# Worked Variants on a GAF Domain Binder

The target is a GAF domain-containing protein from Actinomycetota, and the binder is a small three-helix protein. The structures and binding effects described here all come from a structural model; they are likely, but nobody has verified them by experiment.

Target sequence: MSTPDADELLRQAVATLAVREDCAWAGIFFVEEDRLVLGPEAGTPDPGRRTTVPVVWRDTRVAELAADGAVDPADLETVAAEIADLCLVGWDTGGESWES

Starting binder, the first template: NPPPQKLSKNQRRRLRFIRREAGRQLVRARQGRIPNFSRSFVEEARDFFREVRRMRLSREDRRVLRALHPQLADLLAGDPELLGIFLAQ

Co-folded model of the target and the binder:
């Protein structure tokens, strides 16, 4: 299969963030029921330096995008807007709960 | 009034299937390709939304479904026949 699915694009988004010099780690937490469940992530976590922005599709918060380091929240908001539709429909393969 | 209903195990599996297929077609659309939903998928999705529309779901479940339904309709916008099937009451 040469066509990436939504999950792969989400993995690419966090991997791209984690390549930045100002970003040690990036991850997407999906809203599942009333919990946040970590899905794709890249890099080495440093939770004490975490910045989180909401991922909103239309009027619905579907996920939270997080990055550890010194990433400008405005840059995270740009990525969150780019991936919002993917977060609504992606990151659920095989019928299982979203797990990291 | 009675408490909110929850999606059954079967309904959750159908929802996951619908989301997975919508995701595949969304990726195709992002690549500039025309979504290629099957008629049987569209009929199954229509039936699912008709079924759950009548349920007294929790606020969270309603929000997910209310976001997903128009997103799927948007992906079908290029195929008036399939869109008509999807939106049929």
């Amino acid at each position: 299969m040469s066509t990436p699915d939504a999950d792969e694009l989400l993995r690419q988004a966090v991997a791209t963030l984690a390549v930045r010099e100002d970003c040690a780690w990036a991850g997407i937490f999906f809203v599942e029921e009333d919990r946040l469940v970590l899905g794709p992530e890249a890099g080495t976590p440093d939770p004490g330096r975490r910045t989180t922005v909401p991922v909103v599709w239309r009027d619905t918060r579907v996920a939270e995008l997080a990055a550890d380091g010194a990433v400008d929240p405005a840059d995270l908001e740009t990525v969150a807007a780019e991936i919002a539709d993917l977060c609504l429909v992606g990151w659920d393969t095989g019928g299982e709960s979203w797990e990291s | 009034n009675p408490p909110p209903q929850k999606l059954s195990k079967n309904q959750r599996r159908r929802l996951r299937f619908i989301r997975r297929e919508a995701g595949r077609q969304l990726v195709r659309a992002r690549q500039g390709r025309i979504p290629n939903f099957s008629r049987s998928f569209v009929e199954e999705a229509r039936d699912f939304f008709r079924e759950v529309r009548r349920m007294r779901l929790s606020r969270e479940d309603r929000r997910v479904l209310r976001a997903l339904h128009p997103q799927l309709a948007d992906l079908l916008a290029g195929d008036p026949e399939l869109l008509g099937i999807f939106l049929a009451q």

## Helix 1 beside the target's E82–L86 helix

Does R30V/E60H weaken or strengthen binding to the target? It weakens it, and the predicted loss is large. In the template, R30 on helix 1 forms a salt bridge with the target's D85, hydrogen-bonds to the backbone of E82 and lies against L86. E60, on helix 3, sits close to the target's D34, a like charge. The model can't place the variant with confidence, so its new contacts are unknown. A likely reason for the loss is that valine has no charge to offer D85, though the two swaps aren't separated. The template stays.

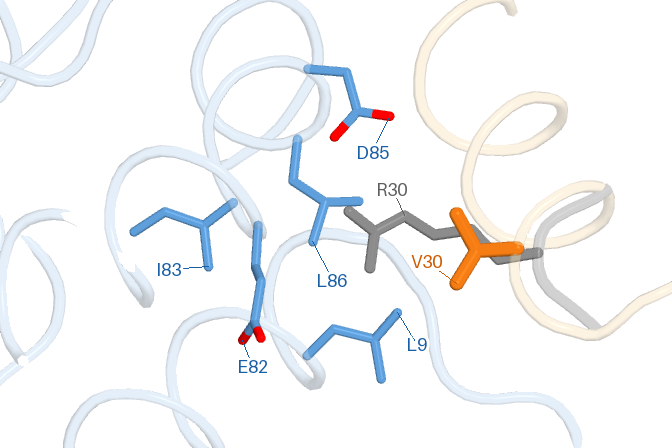
R30V laid onto the template's pose, near the target's E82, D85 and L86, with the old side chain in gray, the new one in orange and the target's residues in blue. These views use one predicted model apiece and draw its polar contacts as dashes; the text follows the consensus of the predictions, so the two can differ.

Does L26F/Q31F help or hurt? It hurts, again by a wide predicted margin. L26 is on helix 1, where it rests on the target's D85 and L86; Q31, near the end of that helix, only grazes T3 and P4. The variant has no reliable modelled pose. Phenylalanine is greasy like leucine but bulkier, so a problem of fit at one or both positions is plausible. The template is unchanged.

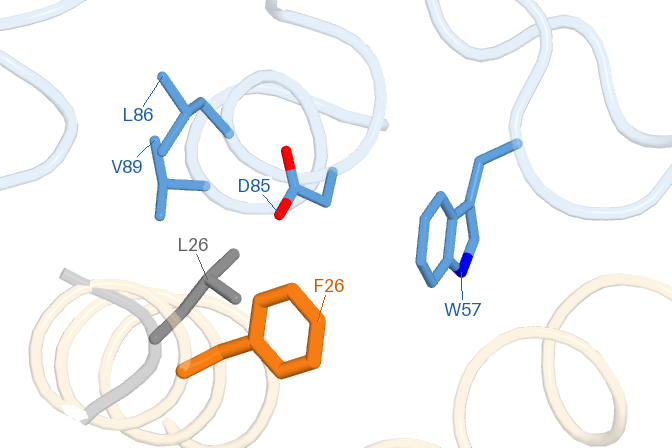
L26F, drawn with the target's W57, D85, L86 and V89.

If the binder carried L26Y/R30M, would its binding to the target get stronger? No, it would become much weaker, by the model's prediction. These are neighbors in the same patch: L26 covers D85 and L86, while R30 pairs with D85 and holds the backbone of E82. No trustworthy arrangement emerges for the variant. Methionine is long but uncharged, so it can't replace the salt bridge to D85, which may explain part of the loss. What the tyrosine adds to it can't be told. The template stays.

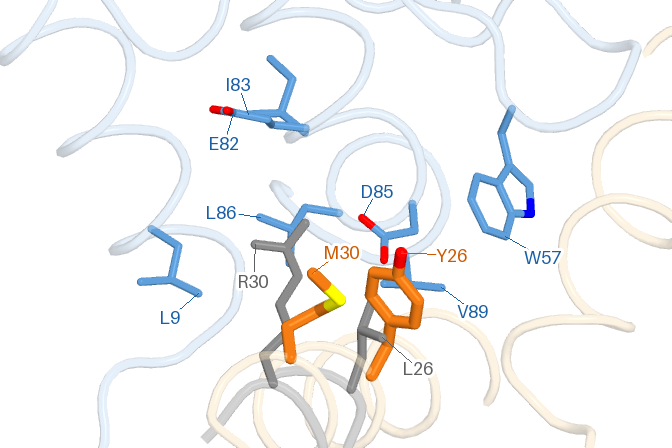
L26Y and R30M laid onto the template's pose, near the target's E82, D85 and L86.

## The arginine face of helix 1 and its helix 3 neighbors

Does R16K/R20K weaken or strengthen binding to the target? Neither; predicted binding holds about steady. R16 starts with a salt bridge to the target's D92, and R20 makes only slight contact with V89 and D92. In the variant, K16 keeps just a light touch on D92 and T93, but K20 forms salt bridges with D5 and D7. One ionic contact fades as others appear, which may be why the total hardly moves. The template is kept.

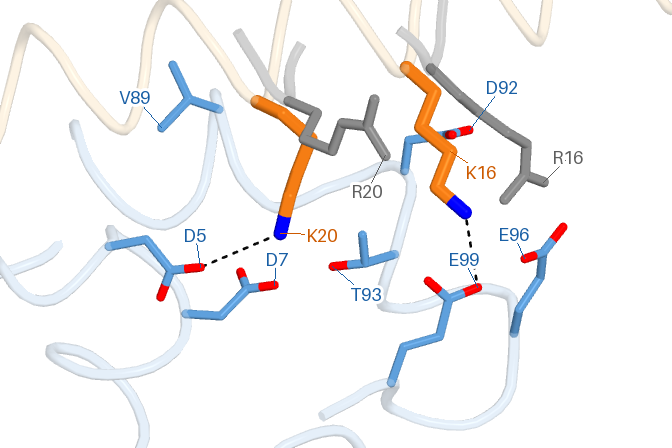
R16K and R20K, near the target's D5, D7, D92 and T93.

Does R19H/D74E help or hurt? It hurts, plainly, in the model's estimate. R19 on helix 1 hydrogen-bonds to the backbone of the target's L88 and lies along V89. D74 on helix 3 forms a salt bridge with the target's R58. The pose is too uncertain to show what replaces these contacts. Glutamate keeps the negative charge at 74, whereas histidine is shorter than arginine and may not reach as well; still, the pair is only seen together. The template stands.

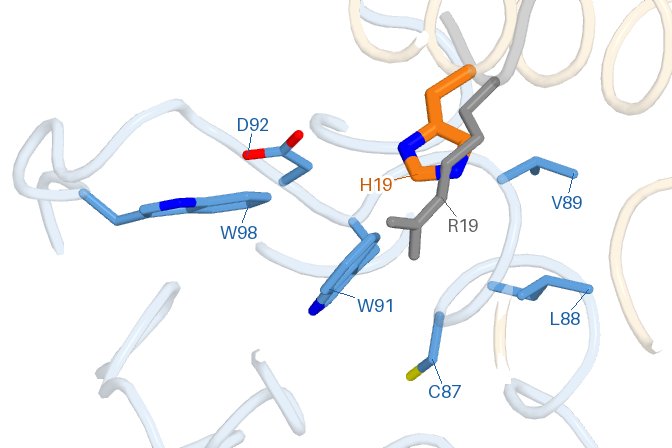
R19H, near the target's L88, V89 and W98.

If the binder carried Q31S/Q71V, would its binding to the target get stronger? No, it's predicted to get weaker. Q31 has little to lose, with only a faint contact to T3 and P4. Q71, on helix 3, covers the target's W57 and L88. The model settles on no dependable pose here. Valine is smaller than glutamine, so it may cover W57 and L88 less fully, but serine at 31 can't be ruled out as a cause. The template remains.

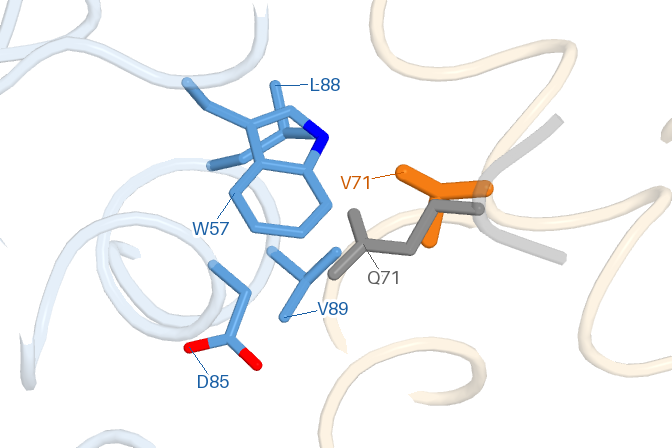
Q71V, near the target's W57, D85, L88 and V89.

Does R19Y/Q71L weaken or strengthen binding to the target? Neither; the prediction is about level. Y19 gives up arginine's hydrogen bond to the backbone of L88, but spreads over L88, V89, D92 and W98. L71 still covers W57 and L88, as glutamine does. Elsewhere, the binder's R59 gains a salt bridge with D34, R63 hydrogen-bonds to the backbone of R61, and the backbone of A67 bonds to W57, while V27 loses its contact with L9. Broad aromatic contact may stand in for the lost hydrogen bond. With no net gain, the template is kept.

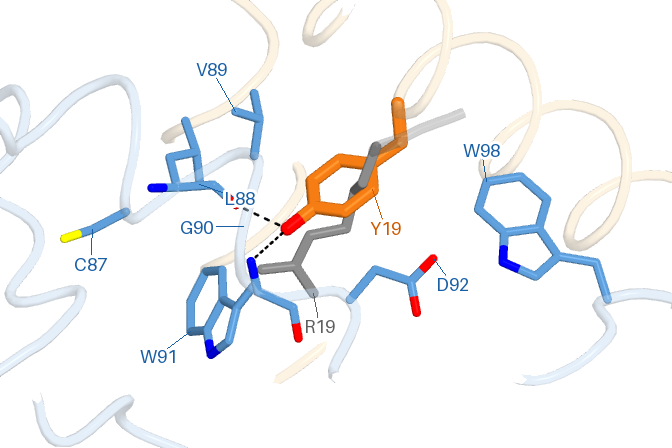
R19Y, near the target's L88, V89, D92 and W98.

Does R33Y/E60N help or hurt? Neither, as far as the model can tell. R33, in the loop after helix 1, only brushes the target's T3, and Y33 has no lasting contact at all. At 60, the glutamate that sits against D34 becomes an asparagine that rests on E33. Removing a like charge beside D34 might be expected to help, yet no gain shows, and the contacts don't say why. The template stays.

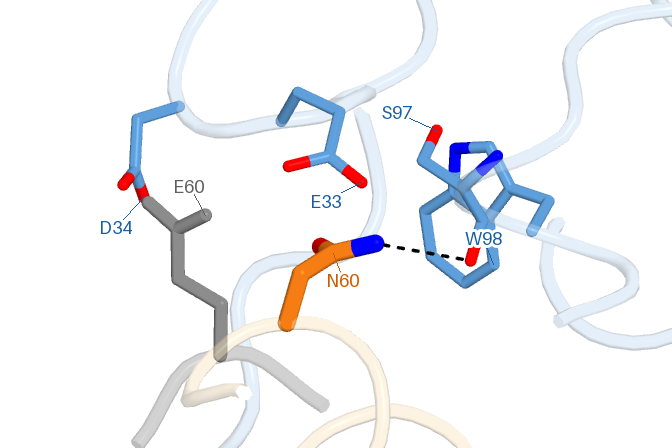
E60N, near the target's E33 and D34.

## The middle and end of helix 1

If the binder carried R20I/Q31L, would its binding to the target get stronger? No, a large loss is predicted instead. In the template both residues touch the target only lightly: R20 at V89 and D92, Q31 at T3 and P4. The variant's pose is unreliable. Isoleucine removes a positive charge from a spot near the acidic D5, D7 and D92, a plausible cost given that lysine is tolerated there alongside R16K. Leucine at 31 may also contribute. The template is unchanged.

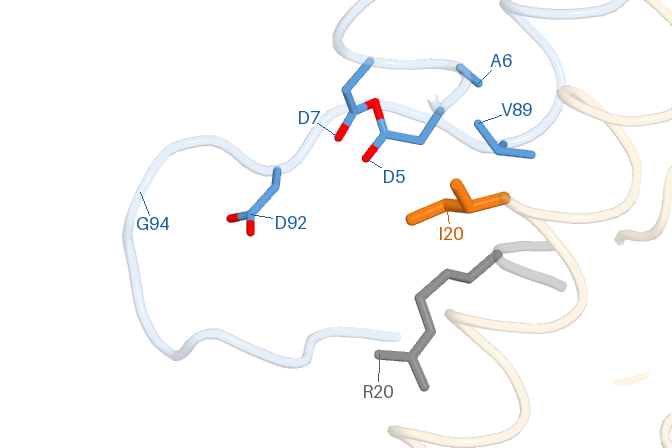
R20I, near the target's D5, D7, V89 and D92.

Does R20Y/G23I weaken or strengthen binding to the target? It weakens it, and by a lot, according to the model. R20 is the same lightly touching arginine, and G23, one turn further along helix 1, barely meets A6 and V89. No firm pose is available for the variant. Glycine has no side chain, so isoleucine adds bulk where the helix runs close to the target, and crowding is a fair suspicion. The lost charge at 20 is another. The template stays.

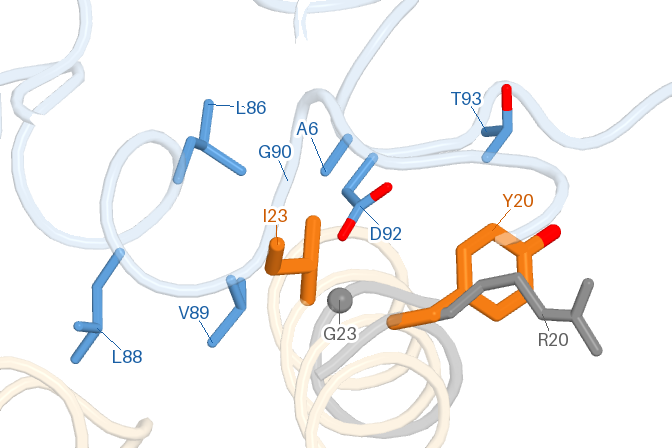
R20Y and G23I laid onto the template's pose, near the target's A6, V89 and D92.

Does R16K/A67G help or hurt? It hurts, in a plain predicted loss. R16 forms the salt bridge with D92, and A67, on helix 3, rests on the target's L88. The model can't say confidently where the variant sits. Since R16K costs nothing overall when paired with R20K, suspicion leans toward A67G: glycine removes the small greasy contact and tends to loosen helices. That remains an inference, because K20 may have been compensating in the earlier pair. The template is kept.

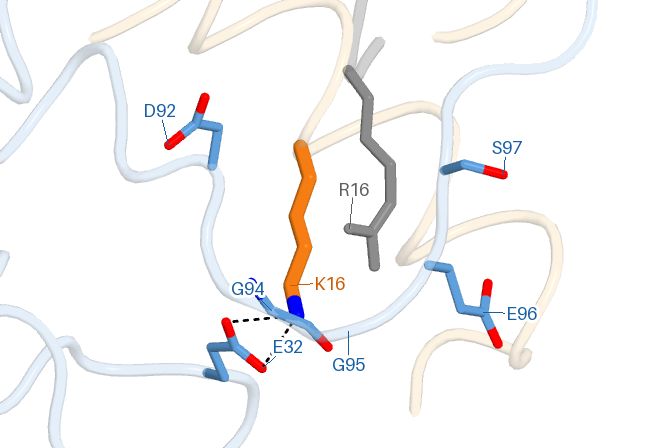
R16K, near the target's D92, G94 and E96.

If the binder carried R19F/Q31K, would its binding to the target get stronger? No, the model expects it to weaken. The swap at 19 removes the arginine that bonds to the backbone of L88 and lies along V89; the one at 31 puts a positive charge where glutamine hardly meets T3 and P4. The resulting pose is not dependable. Phenylalanine can't form arginine's side-chain hydrogen bond, which may matter, though the lysine isn't cleared. The template stands.

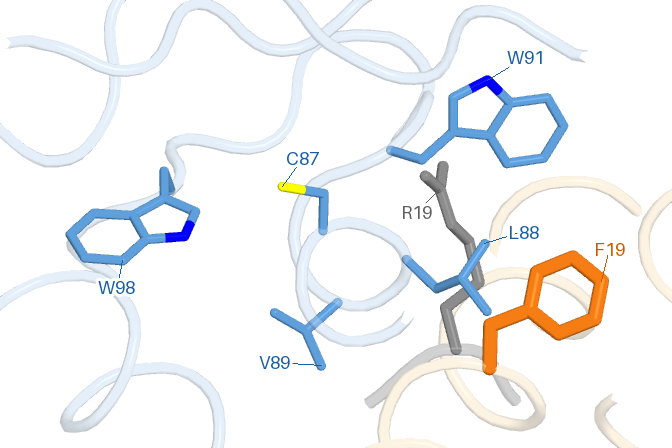
R19F, near the target's L88, V89 and W98.

Does G23L/Q31M weaken or strengthen binding to the target? It weakens it, by a plain margin in the prediction. G23 makes faint contact with A6 and V89, Q31 with T3 and P4, so neither swap removes a major contact. The variant gets no clear pose. As with isoleucine at 23, leucine's added bulk may crowd a close approach, but methionine at 31 is an untested alternative. The template remains.

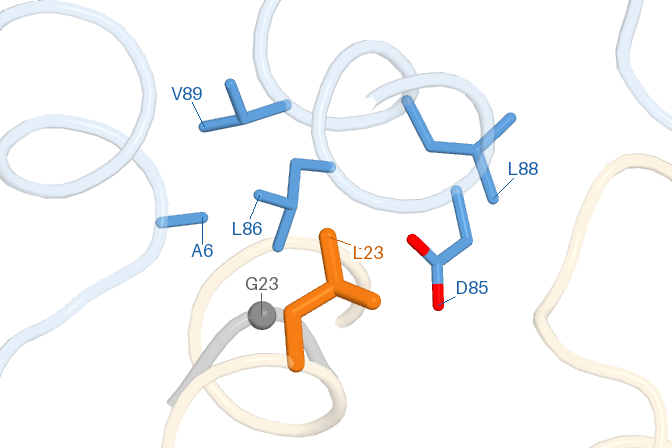
G23L, near the target's A6, L86, L88 and V89.

Does R19M/R33E help or hurt? It hurts, the model predicts, and plainly. R19 again loses its hydrogen bond to the backbone of L88 as well as its charge, while R33, which scarcely meets T3, turns from positive to negative. What the variant touches instead can't be read reliably. Methionine is flexible and greasy but can't form that side-chain hydrogen bond, a possible cause that the glutamate at 33 leaves unproven. The template stays.

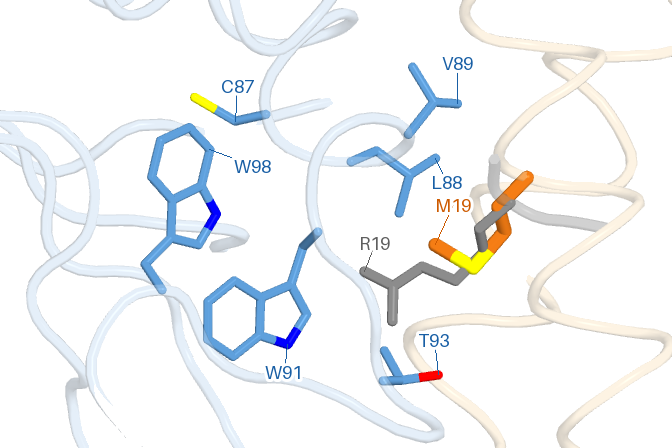
R19M, near the target's L88, V89, T93 and W98.

If the binder carried R30E/R33M, would its binding to the target get stronger? No, it would weaken greatly, by the model's reckoning. R30 is the residue that pairs with D85 and bonds to the backbone of E82; R33 adds only a light touch on T3. The pose can't be trusted in detail. Glutamate at 30 places a negative charge beside two acidic residues, where repulsion is the likely result. The template is unchanged.

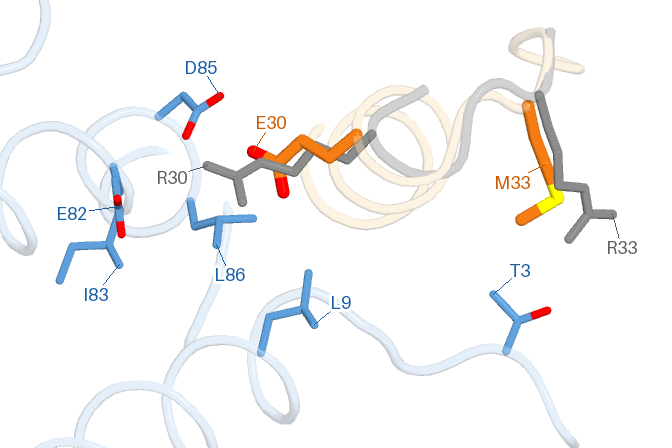
R30E and R33M laid onto the template's pose, near the target's T3, E82 and D85.

## Helix 3 beside the target's R58–V62 stretch

Does D61Q/V64I weaken or strengthen binding to the target? It strengthens it, in a plain predicted gain. Both positions are on helix 3. D61 has no lasting contact, and Q61 gains only a light one with the target's E33. V64 scarcely meets L88, while I64 lies against V62. Isoleucine's extra bulk probably makes better greasy contact, though D61Q may share the credit. This variant becomes the template, so both swaps are carried forward.

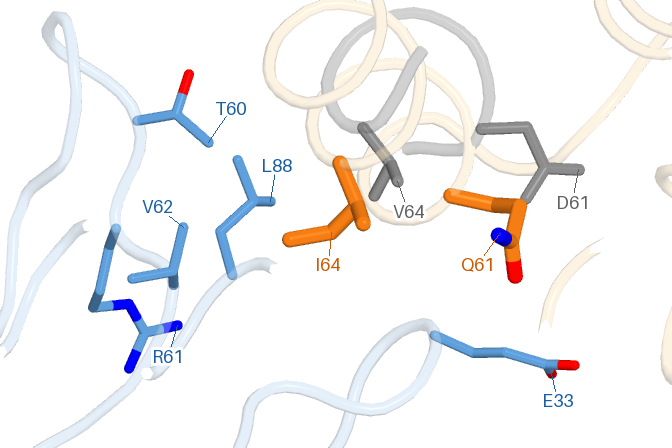
D61Q and V64I, near the target's E33, V62 and L88.

Does A29V/P70E help or hurt? It helps, and the predicted gain is large. Position 29, on helix 1, has no steady contact with the target before or after. P70, on helix 3, just grazes R58, whereas E70 forms a salt bridge with it. Q71 also gains a hydrogen bond to the backbone of D85, and V27 loses its contact with L9. The new pairing of opposite charges is a reasonable explanation, but A29V could help indirectly. Both swaps join the template.

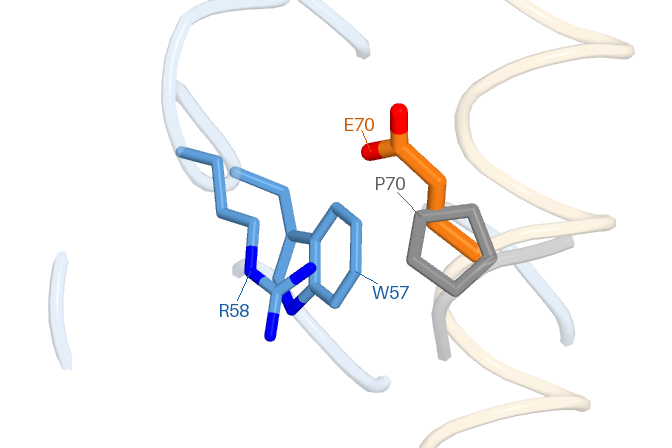
P70E, near the target's W57 and R58.

That template, carrying D61Q, V64I, A29V and P70E, is the best design overall, with predicted binding far stronger than the starting binder's.

Best design: NPPPQKLSKNQRRRLRFIRREAGRQLVRVRQGRIPNFSRSFVEEARDFFREVRRMRLSREQRRILRALHEQLADLLAGDPELLGIFLAQ

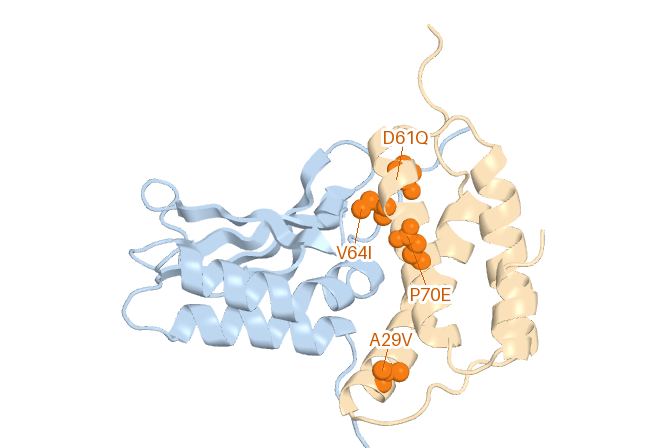
The whole final complex, with the target in pale blue, the binder in pale orange and the side chains that differ from the start as orange spheres.

## What this target wants from a binder

The predictions favor a positively charged helix 1 against the target's acidic residues. Position 30 wants arginine, facing D85 and E82: valine, methionine and glutamate all appear in variants with large losses. Position 20 favors a positive charge near D5 and D7; lysine is tolerated there, while isoleucine and tyrosine come with large losses. Position 16 suits arginine and perhaps lysine, facing D92. At 19, arginine is the safe choice; tyrosine holds level alongside Q71L, but histidine, phenylalanine and methionine all sit in weaker pairs.

Between these charges, leucine at 26 is best left alone, since neither aromatic swap is favored, and 23 is best kept as glycine.

Helix 3 wants a mixture. Isoleucine at 64 suits V31 and V62, and alanine at 67 suits T60 and L88. Position 71 needs enough side chain to cover W57 and L88: glutamine does it, leucine seems able to, and valine is doubtful. Negative charges at 70 and 74 both suit R58.

The things to avoid are losing positive charge at 30 or 20, and adding bulk at 23. Some doubt remains throughout, because every variant joins two swaps. Position 31 shows this best: each replacement there comes with weaker predicted binding, but always beside another swap that could be to blame.